The target is a bacterial tRNA-binding domain-containing protein.

Target sequence (its residues carry no prefix): MNKPIVEYNDFEKLEILTGTILEATENAKAKKPAYILKIDFGQKVGIKFSSAQITNYSTEELINRQVVAVCNFEKKNIAGIESEVLVLGSIEENKVILLQPDIKVKNGSPVI

Starting antibody Fv (heavy chain H: and light chain L:, each numbered sequentially): VH: EVQLQQSGPELVKPGASVKVSCKASGYIFDDDDTYWVKQNHGESLEWIAYIDGDYGQLFYNQKFQGKATVTLDKSSSTAFMHLNSLTSEDSAVYYCARGNYAWEFWGQGTLVTVSA VL: QAVVTQESALTTSPGETVTLTCRSSTGAITKGNSVNWVQEKPDHLFSGLIGVRNNRIPGVPARFSGSLTGDKAVLTITGAQTEDEAIYFCALDGIVSTVFGGGTKLTVL

This is the structural model for those sequences.
């Protein structure tokens, strides 16, 4: 175990939601290969953008794919893009493997 | 004129610790990644760690976990690497690297010699 | 994990075009990977040449170019010069780690 033990309240602080990727384009200014993602989190949360290092996927594979993201970080300018959410994945062979719901859910659905 | 100035050579005994510094000058570099590299006797390079410029997240080569600790002081534009519990296997030249596109600029290297 | 393989040594002559290769044991190197090329000149003088998306780093002479060919990354020096005699490393950047190739010693005679 590489990190200290936390309390449940630490987990509750994270706003983790499911969204759907609407668009993926290369981030030409990024220091490492990355896509600019446009992600739909439903009517209440709306559209959010992220710069994500998931170029092991083609853009065609990403469109309409559901993803899991942390949505309550402070906005961060990453290579000229206001990155609003952090898309989650497992690391396998030095690549990101995206997390998604097993069965499609409504955009904006919370992850607990 | 971008320059990465590293601290001077270290000659230490087994079991000691060293702290290598890497000061950047010539531009403001708030969002660059910072890398640390070991150059072994055969001139091969091993990546030690990096600090992500966007979130400050730390990534270590598993070989150096527990051995190396890296930090960044953005206010002084200085990166640090602490090596502990040194053995003769740690004798090498250590480099920092930074840049707008990763490995652009390199420090001059810091020779660490561990001798009984 | 990954082993990154480069030619150990190459010899060329001034004015010739030379290609250096970089391949990964874990699979093809594609445009989705991050490959960087670094030059080491005598007395441990390191500098970057080619960065992400095969972009030439500012200030690097135009004779240096990076590309992807087949399953590998390639550094091409078009019209090699005597000052290009150096060791050239490729670095394969992943999400959490970087793997260096063993370096290619280029001799220009």

All structures and binding effects here are computed, and only experiments could confirm them.

## Variant 1: H:D54F and L:R53K

H:D54, in CDR-H2, forms a salt bridge with K31 and contacts K76 and I78. L:R53, in CDR-L2, hydrogen-bonds to the backbone of N27, A28 and A30. How would H:D54F with L:R53K change engagement with the target?

Result: Predicted engagement weakens, so the starting design remains the incumbent. H:F54 rests against K76 and I78 but cannot pair with K31, while L:K53 trades the backbone bonds for a salt bridge with E26. Either loss could be responsible.

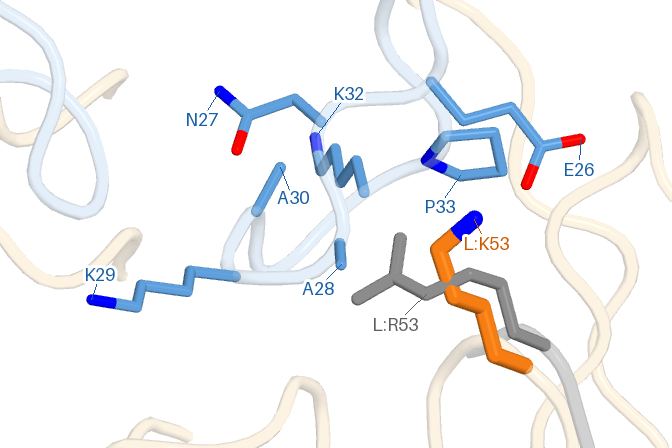
L:R53K near target E26, N27, A28 and A30, with the old side chain gray, the new one orange and target residues blue. These views use one predicted model apiece and draw its polar contacts as dashes; the discussion ignores those that don't recur across predictions.

## Variant 2: H:G53R and L:G94F

H:G53 grazes K31, and L:G94, in CDR-L3, makes a backbone hydrogen bond to K32. True or false: would H:G53R with L:G94F favor binding over the incumbent?

Result: False; predicted binding is far worse, and no reliable pose emerges. Large side chains may not fit where these glycines sit, and arginine might repel K31.

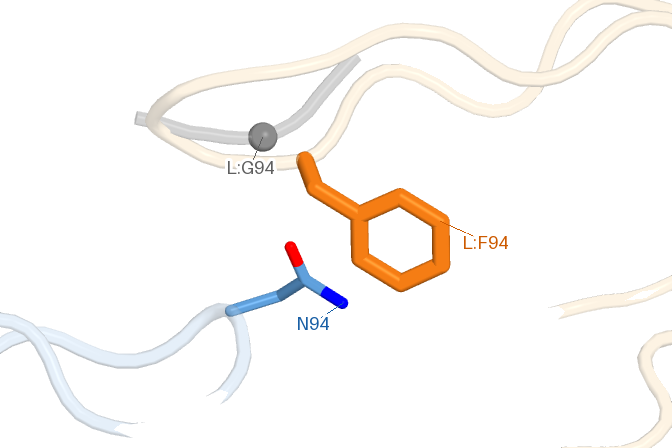
L:G94F beside target N94.

## Variant 3: H:Y101V

H:Y101, in CDR-H3, has no lasting contact with the target. Would you estimate that H:Y101V improves, impairs or maintains binding?

Result: It likely maintains predicted binding, and the incumbent stays. Valine makes no lasting contact either, so the ring seems dispensable.

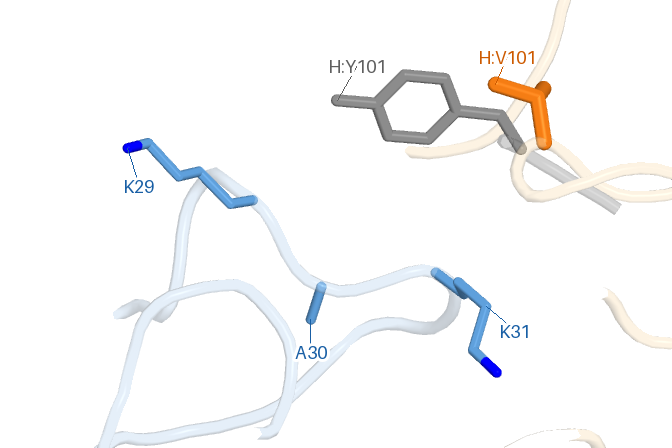
H:Y101V with target K29, A30 and K31.

## Variant 4: L:V96E

L:V96, in CDR-L3, lies against I91 and bonds to N94 through its backbone. How would L:V96E change engagement?

Result: Predicted engagement is about the same, and the substitution is not kept. Glutamate preserves both contacts, probably because its carbon stem can meet I91 and the hydrogen bond needs no particular side chain.

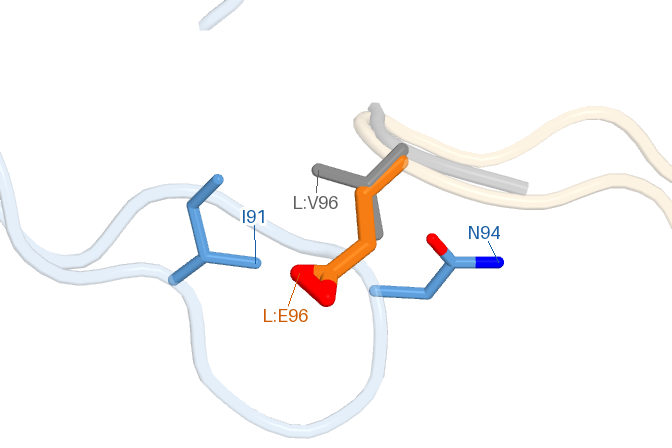
L:V96E with target I91 and N94.

## Variant 5: H:D31Y and L:G94N

H:D31, in CDR-H1, makes a backbone hydrogen bond to K31, as L:G94 does to K32. True or false: would H:D31Y with L:G94N favor binding?

Result: False; predicted binding drops sharply, with no dependable pose. Both replacements of L:G94 have now fared badly, suggesting a need for glycine, though neither was tested alone. Removing an acid near K31 may also hurt.

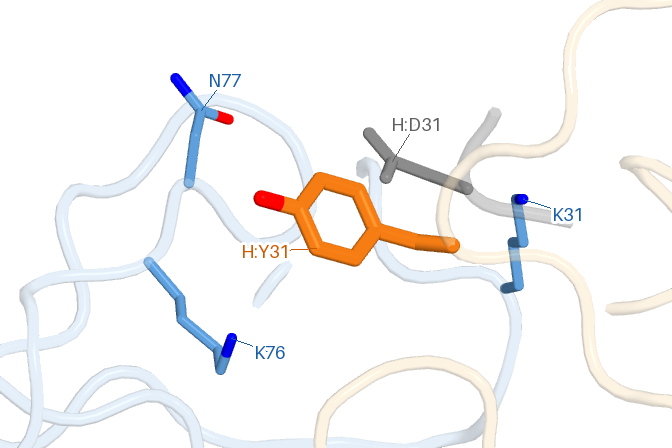
H:D31Y with target K31, K76 and N77.

## Variant 6: H:G99S

H:G99, in CDR-H3, makes no consistent target contact. Does H:G99S improve, impair or maintain binding?

Result: It likely improves predicted binding and becomes the incumbent. Serine only brushes K31, but H:D52 gains a salt bridge to that lysine. The benefit may be indirect, with serine steadying the loops around K31.

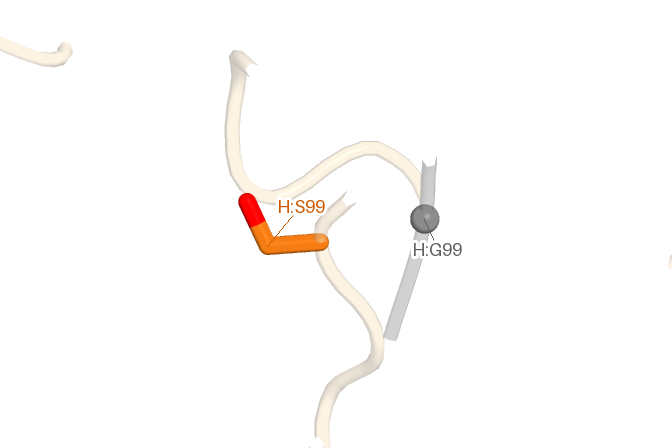
H:G99S, with no target residue close enough to be drawn.

## Variant 7: L:I95V and L:T98V

In CDR-L3, L:I95 nestles against Q53, I91, N94, K95 and V96, with backbone bonding to N94. L:T98 stays clear of the target. How would L:I95V with L:T98V change engagement?

Result: Predicted engagement strengthens, and both substitutions join the incumbent. L:V95 keeps contact with N94 and V96, L:V98 remains uninvolved, and L:D93 gains packing and a salt bridge with K32. The loop may settle closer to that lysine, but neither substitution can be credited alone.

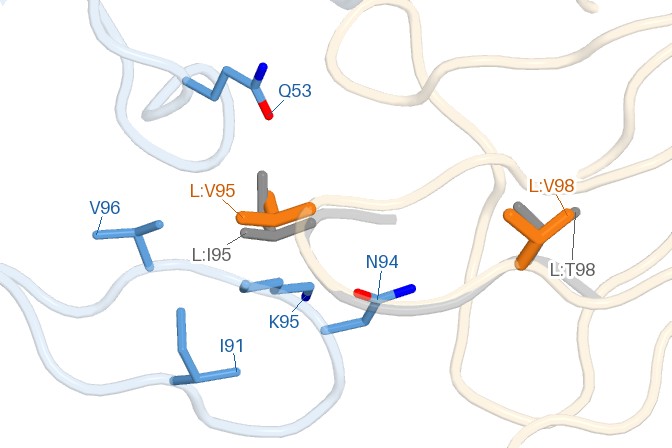
L:I95V and L:T98V with target Q53, I91, N94, K95 and V96.

## Variant 8: H:Q57R and L:N33Y

H:Q57, in CDR-H2, has no stable target contact, and L:N33, in CDR-L1, just reaches P33. True or false: would H:Q57R with L:N33Y favor binding?

Result: False; predicted binding hardly changes, so the incumbent stands. H:R57 finds no partner. L:Y33 packs against N94 and L:K31 against N56, but the H:D52 salt bridge and L:S34's contact with P33 disappear. Gains and losses may cancel.

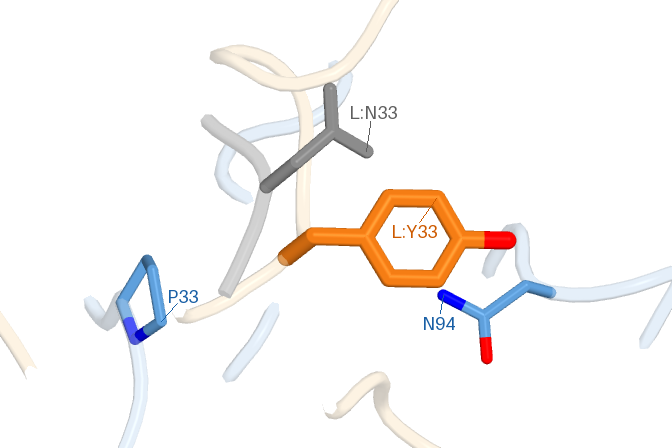
L:N33Y with target P33 and N94.

## Variant 9: H:D54H and H:N100D

H:D54 pairs with K31 and contacts K76 and I78, while H:N100, in CDR-H3, skims K31. Do H:D54H and H:N100D together improve, impair or maintain binding?

Result: They likely impair predicted binding severely. Histidine retains the K76 and I78 contacts, but K31 loses its salt bridges to H:D54, H:D33 and H:D52. H:D100 still only skims the lysine, so an acid there apparently cannot replace them.

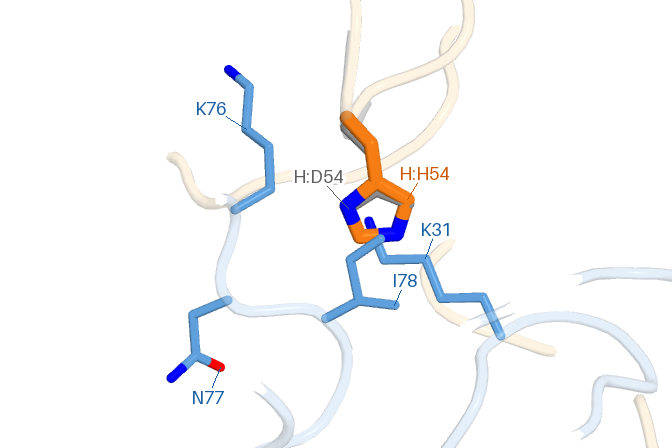
H:D54H with target K31, K76, N77 and I78.

## Variant 10: H:D54H and L:N33Y

The incumbent has H:D54 paired with K31 and L:N33 lightly touching P33. How would H:D54H with L:N33Y change engagement?

Result: Predicted engagement weakens. L:Y33 again meets N94, and L:G32 shifts its backbone bond from T55 to N94. K31 loses its salt bridges to H:D54 and H:D52, which probably outweighs the new light-chain contacts.

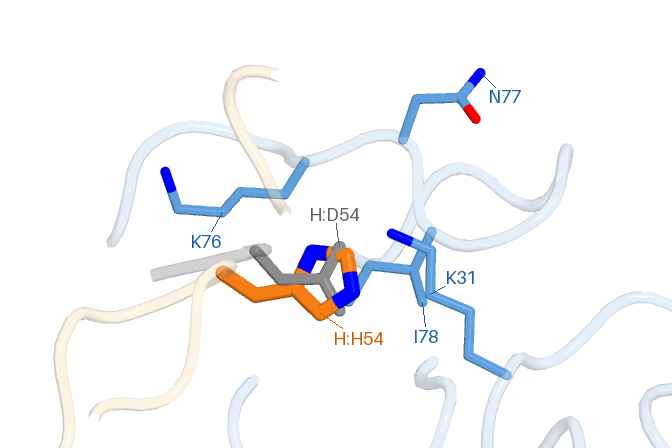
H:D54H beside target K31, K76, N77 and I78.

## Variant 11: H:D54H

Here only H:D54 changes, the acid lying among K31, K76 and I78. True or false: would H:D54H alone favor binding?

Result: False; it is predicted to disfavor binding. Histidine touches all the same residues but forms no salt bridge, and H:Y55 slips off I78. Every replacement at this position is consistent with a need for negative charge. The steeper fall in variant 9 suggests that H:N100D added a cost of its own.

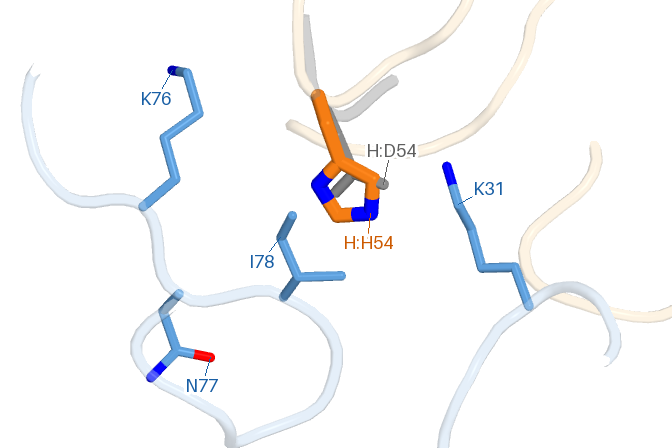
H:D54H amid target K31, K76, N77 and I78.

## Variant 12: L:S97E

L:S97, in CDR-L3, hydrogen-bonds to N94 through both backbone and side chain. Does L:S97E improve, impair or maintain binding?

Result: It likely maintains predicted binding and is not adopted. Glutamate keeps the backbone bond and leans against N94, so the serine hydroxyl appears replaceable.

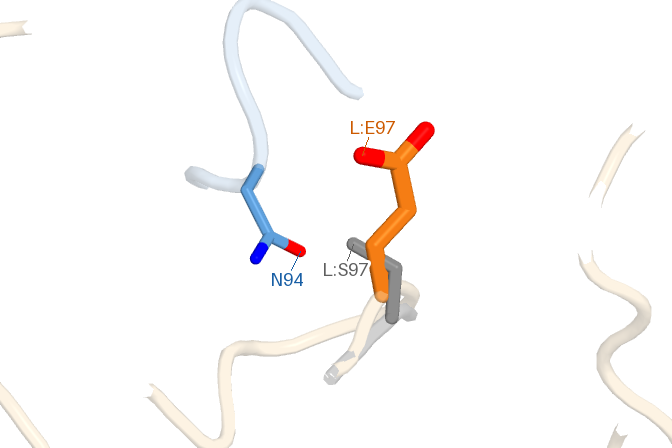
L:S97E next to target N94.

## Variant 13: L:G32T

L:G32, in CDR-L1, makes a backbone hydrogen bond to T55. How would L:G32T change engagement?

Result: Predicted engagement is essentially unchanged, and the incumbent stays. Threonine packs against T55 in place of the hydrogen bond, apparently an even exchange, while L:D93 loses its packing with K32.

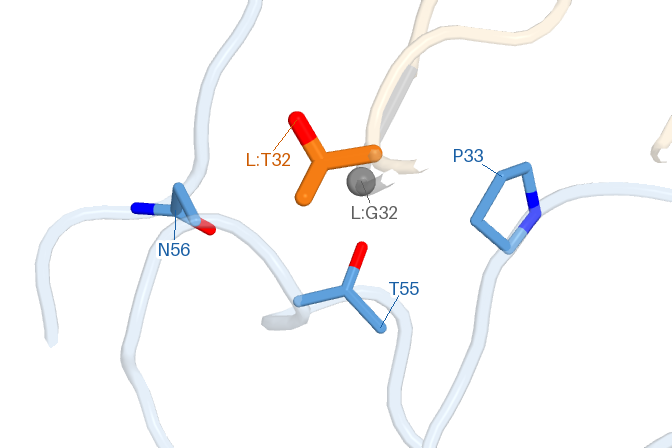
L:G32T with target P33, T55 and N56.

## Variant 14: L:D93N and L:V96L

L:D93 packs against K32 and forms a salt bridge with it, while L:V96 contacts I91 and N94. True or false: would L:D93N with L:V96L favor binding?

Result: False; predicted binding is much worse, and the pose is too uncertain to interpret. Since L:V96 tolerated glutamate earlier, losing the charge facing K32 is the likelier cause, although crowding by leucine remains possible.

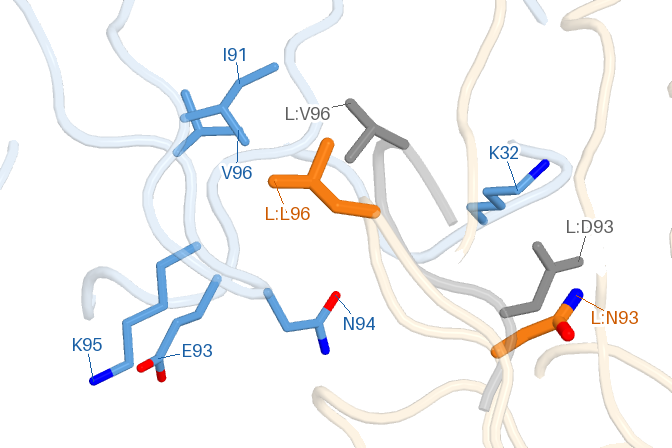
L:D93N and L:V96L with target K32, I91, N94 and V96.

## Variant 15: H:D33S and H:Y50L

H:D33, in CDR-H1, lies against K31 and forms a salt bridge with it. H:Y50, in CDR-H2, hydrogen-bonds to K32. Do H:D33S and H:Y50L together improve, impair or maintain binding?

Result: They likely impair predicted binding. Serine loses hold of K31, leucine scarcely reaches K32, and the H:D52 salt bridge goes too. Each lysine loses a polar partner, so both substitutions may contribute.

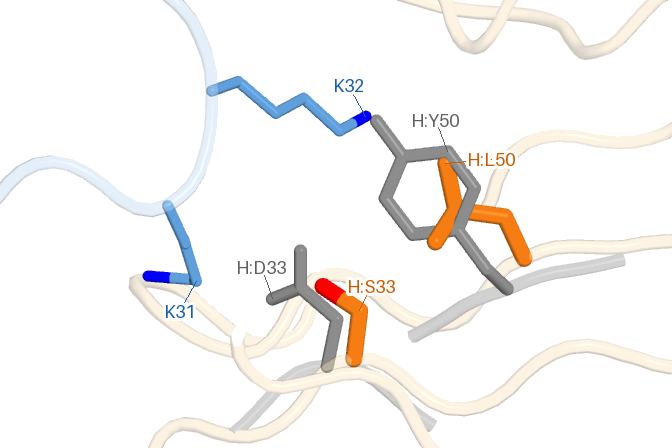
H:D33S and H:Y50L with target K31 and K32.

## Variant 16: H:Y50N and H:S99M

H:Y50 offers its hydroxyl to K32, and H:S99 just touches K31. How would H:Y50N with H:S99M change engagement?

Result: Predicted engagement weakens greatly. Asparagine, probably too short, loses K32, and methionine only grazes K31. H:Y101 now reaches K29 and K31, but H:D33's packing and H:D52's salt bridge with K31 vanish. Methionine's bulk may disturb that site, though its effect is not isolated.

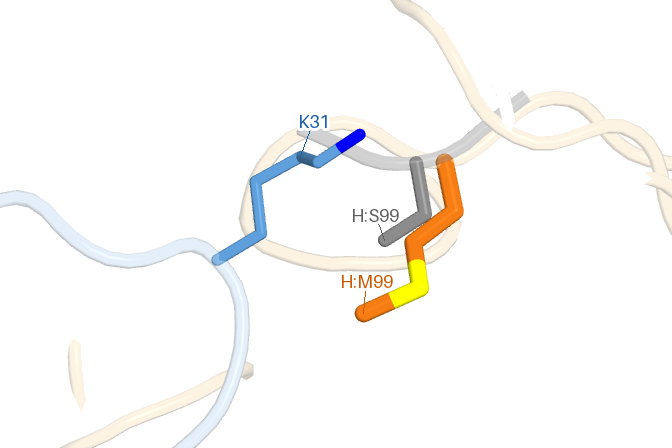
H:S99M beside target K31.

## Variant 17: L:G32T and L:N33Y

L:G32 bonds to T55 through its backbone, and its neighbor L:N33 brushes P33. True or false: would L:G32T with L:N33Y favor binding?

Result: True; predicted binding improves, and this becomes the incumbent. L:T32 packs against T55 and N56 and hydrogen-bonds to the backbone and side chain of N94. L:Y33 also meets N94, and L:K31 takes over the backbone bond to T55. Some contacts go, including L:S34 with P33 and L:S97's backbone bond to N94. L:G32T was neutral alone and L:N33Y brought no gain in other pairings, so they probably cooperate, perhaps with tyrosine positioning the loop for threonine's bonds.

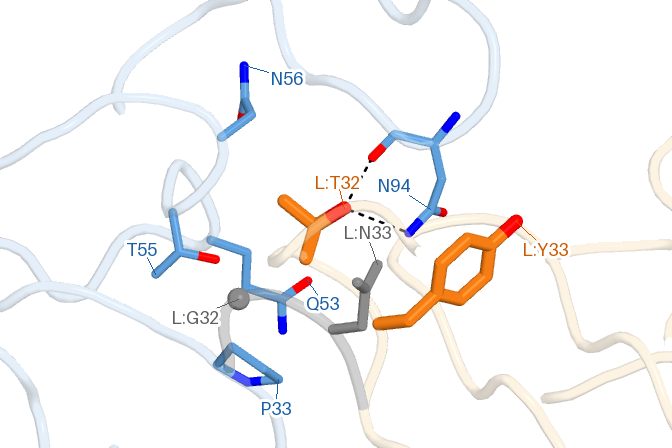
L:G32T and L:N33Y with target P33, Q53, T55, N56 and N94, the old binder laid onto the new pose.

## The resulting design

The best design overall is variant 17, carrying H:G99S, L:G32T, L:N33Y, L:I95V and L:T98V. Its predicted binding is far better than the starting design's, and its interface is modelled with confidence.

Final sequence: VH: EVQLQQSGPELVKPGASVKVSCKASGYIFDDDDTYWVKQNHGESLEWIAYIDGDYGQLFYNQKFQGKATVTLDKSSSTAFMHLNSLTSEDSAVYYCARSNYAWEFWGQGTLVTVSA VL: QAVVTQESALTTSPGETVTLTCRSSTGAITKTYSVNWVQEKPDHLFSGLIGVRNNRIPGVPARFSGSLTGDKAVLTITGAQTEDEAIYFCALDGVVSVVFGGGTKLTVL

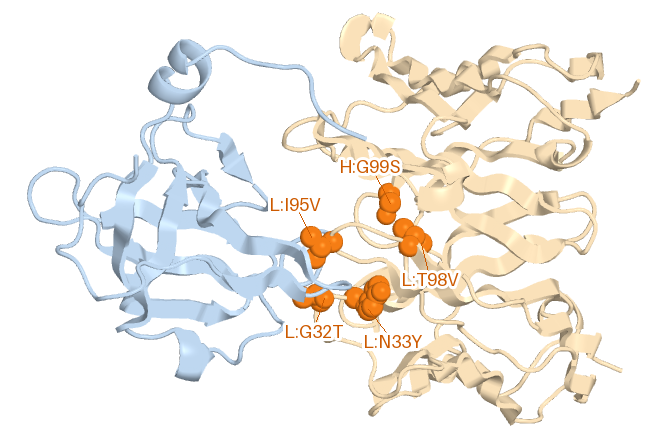
The whole final complex, target pale blue and binder pale orange, with side chains that differ from the start as orange spheres.

## What this target wants

The predictions favor acidic and hydrogen-bonding partners for the loop lysines: H:D33 and H:D54 for K31, and L:D93 and H:Y50 for K32. The evidence is clearest for H:D54, the only one of these changed alone. Small residues seem to suit the surroundings, with serine at H:99 and glycine at H:53 and L:94. The H:D52 salt bridge appears less dependable and is not among the final design's contacts.

Around T55, N56 and N94, the predictions favor L:T32 and L:Y33 together. L:V95 and L:V96 supply modest hydrophobic contact with V96 and I91, H:Y55 covers K76 and I78, and L:R53 holds the backbone of N27, A28 and A30. Positions H:101, L:96 and L:97 each tolerate the single substitution tested there.

The predictions argue against removing the lysines' partners, adding bulk beside them, or expecting an acid at any nearby position to replace a well-placed salt bridge.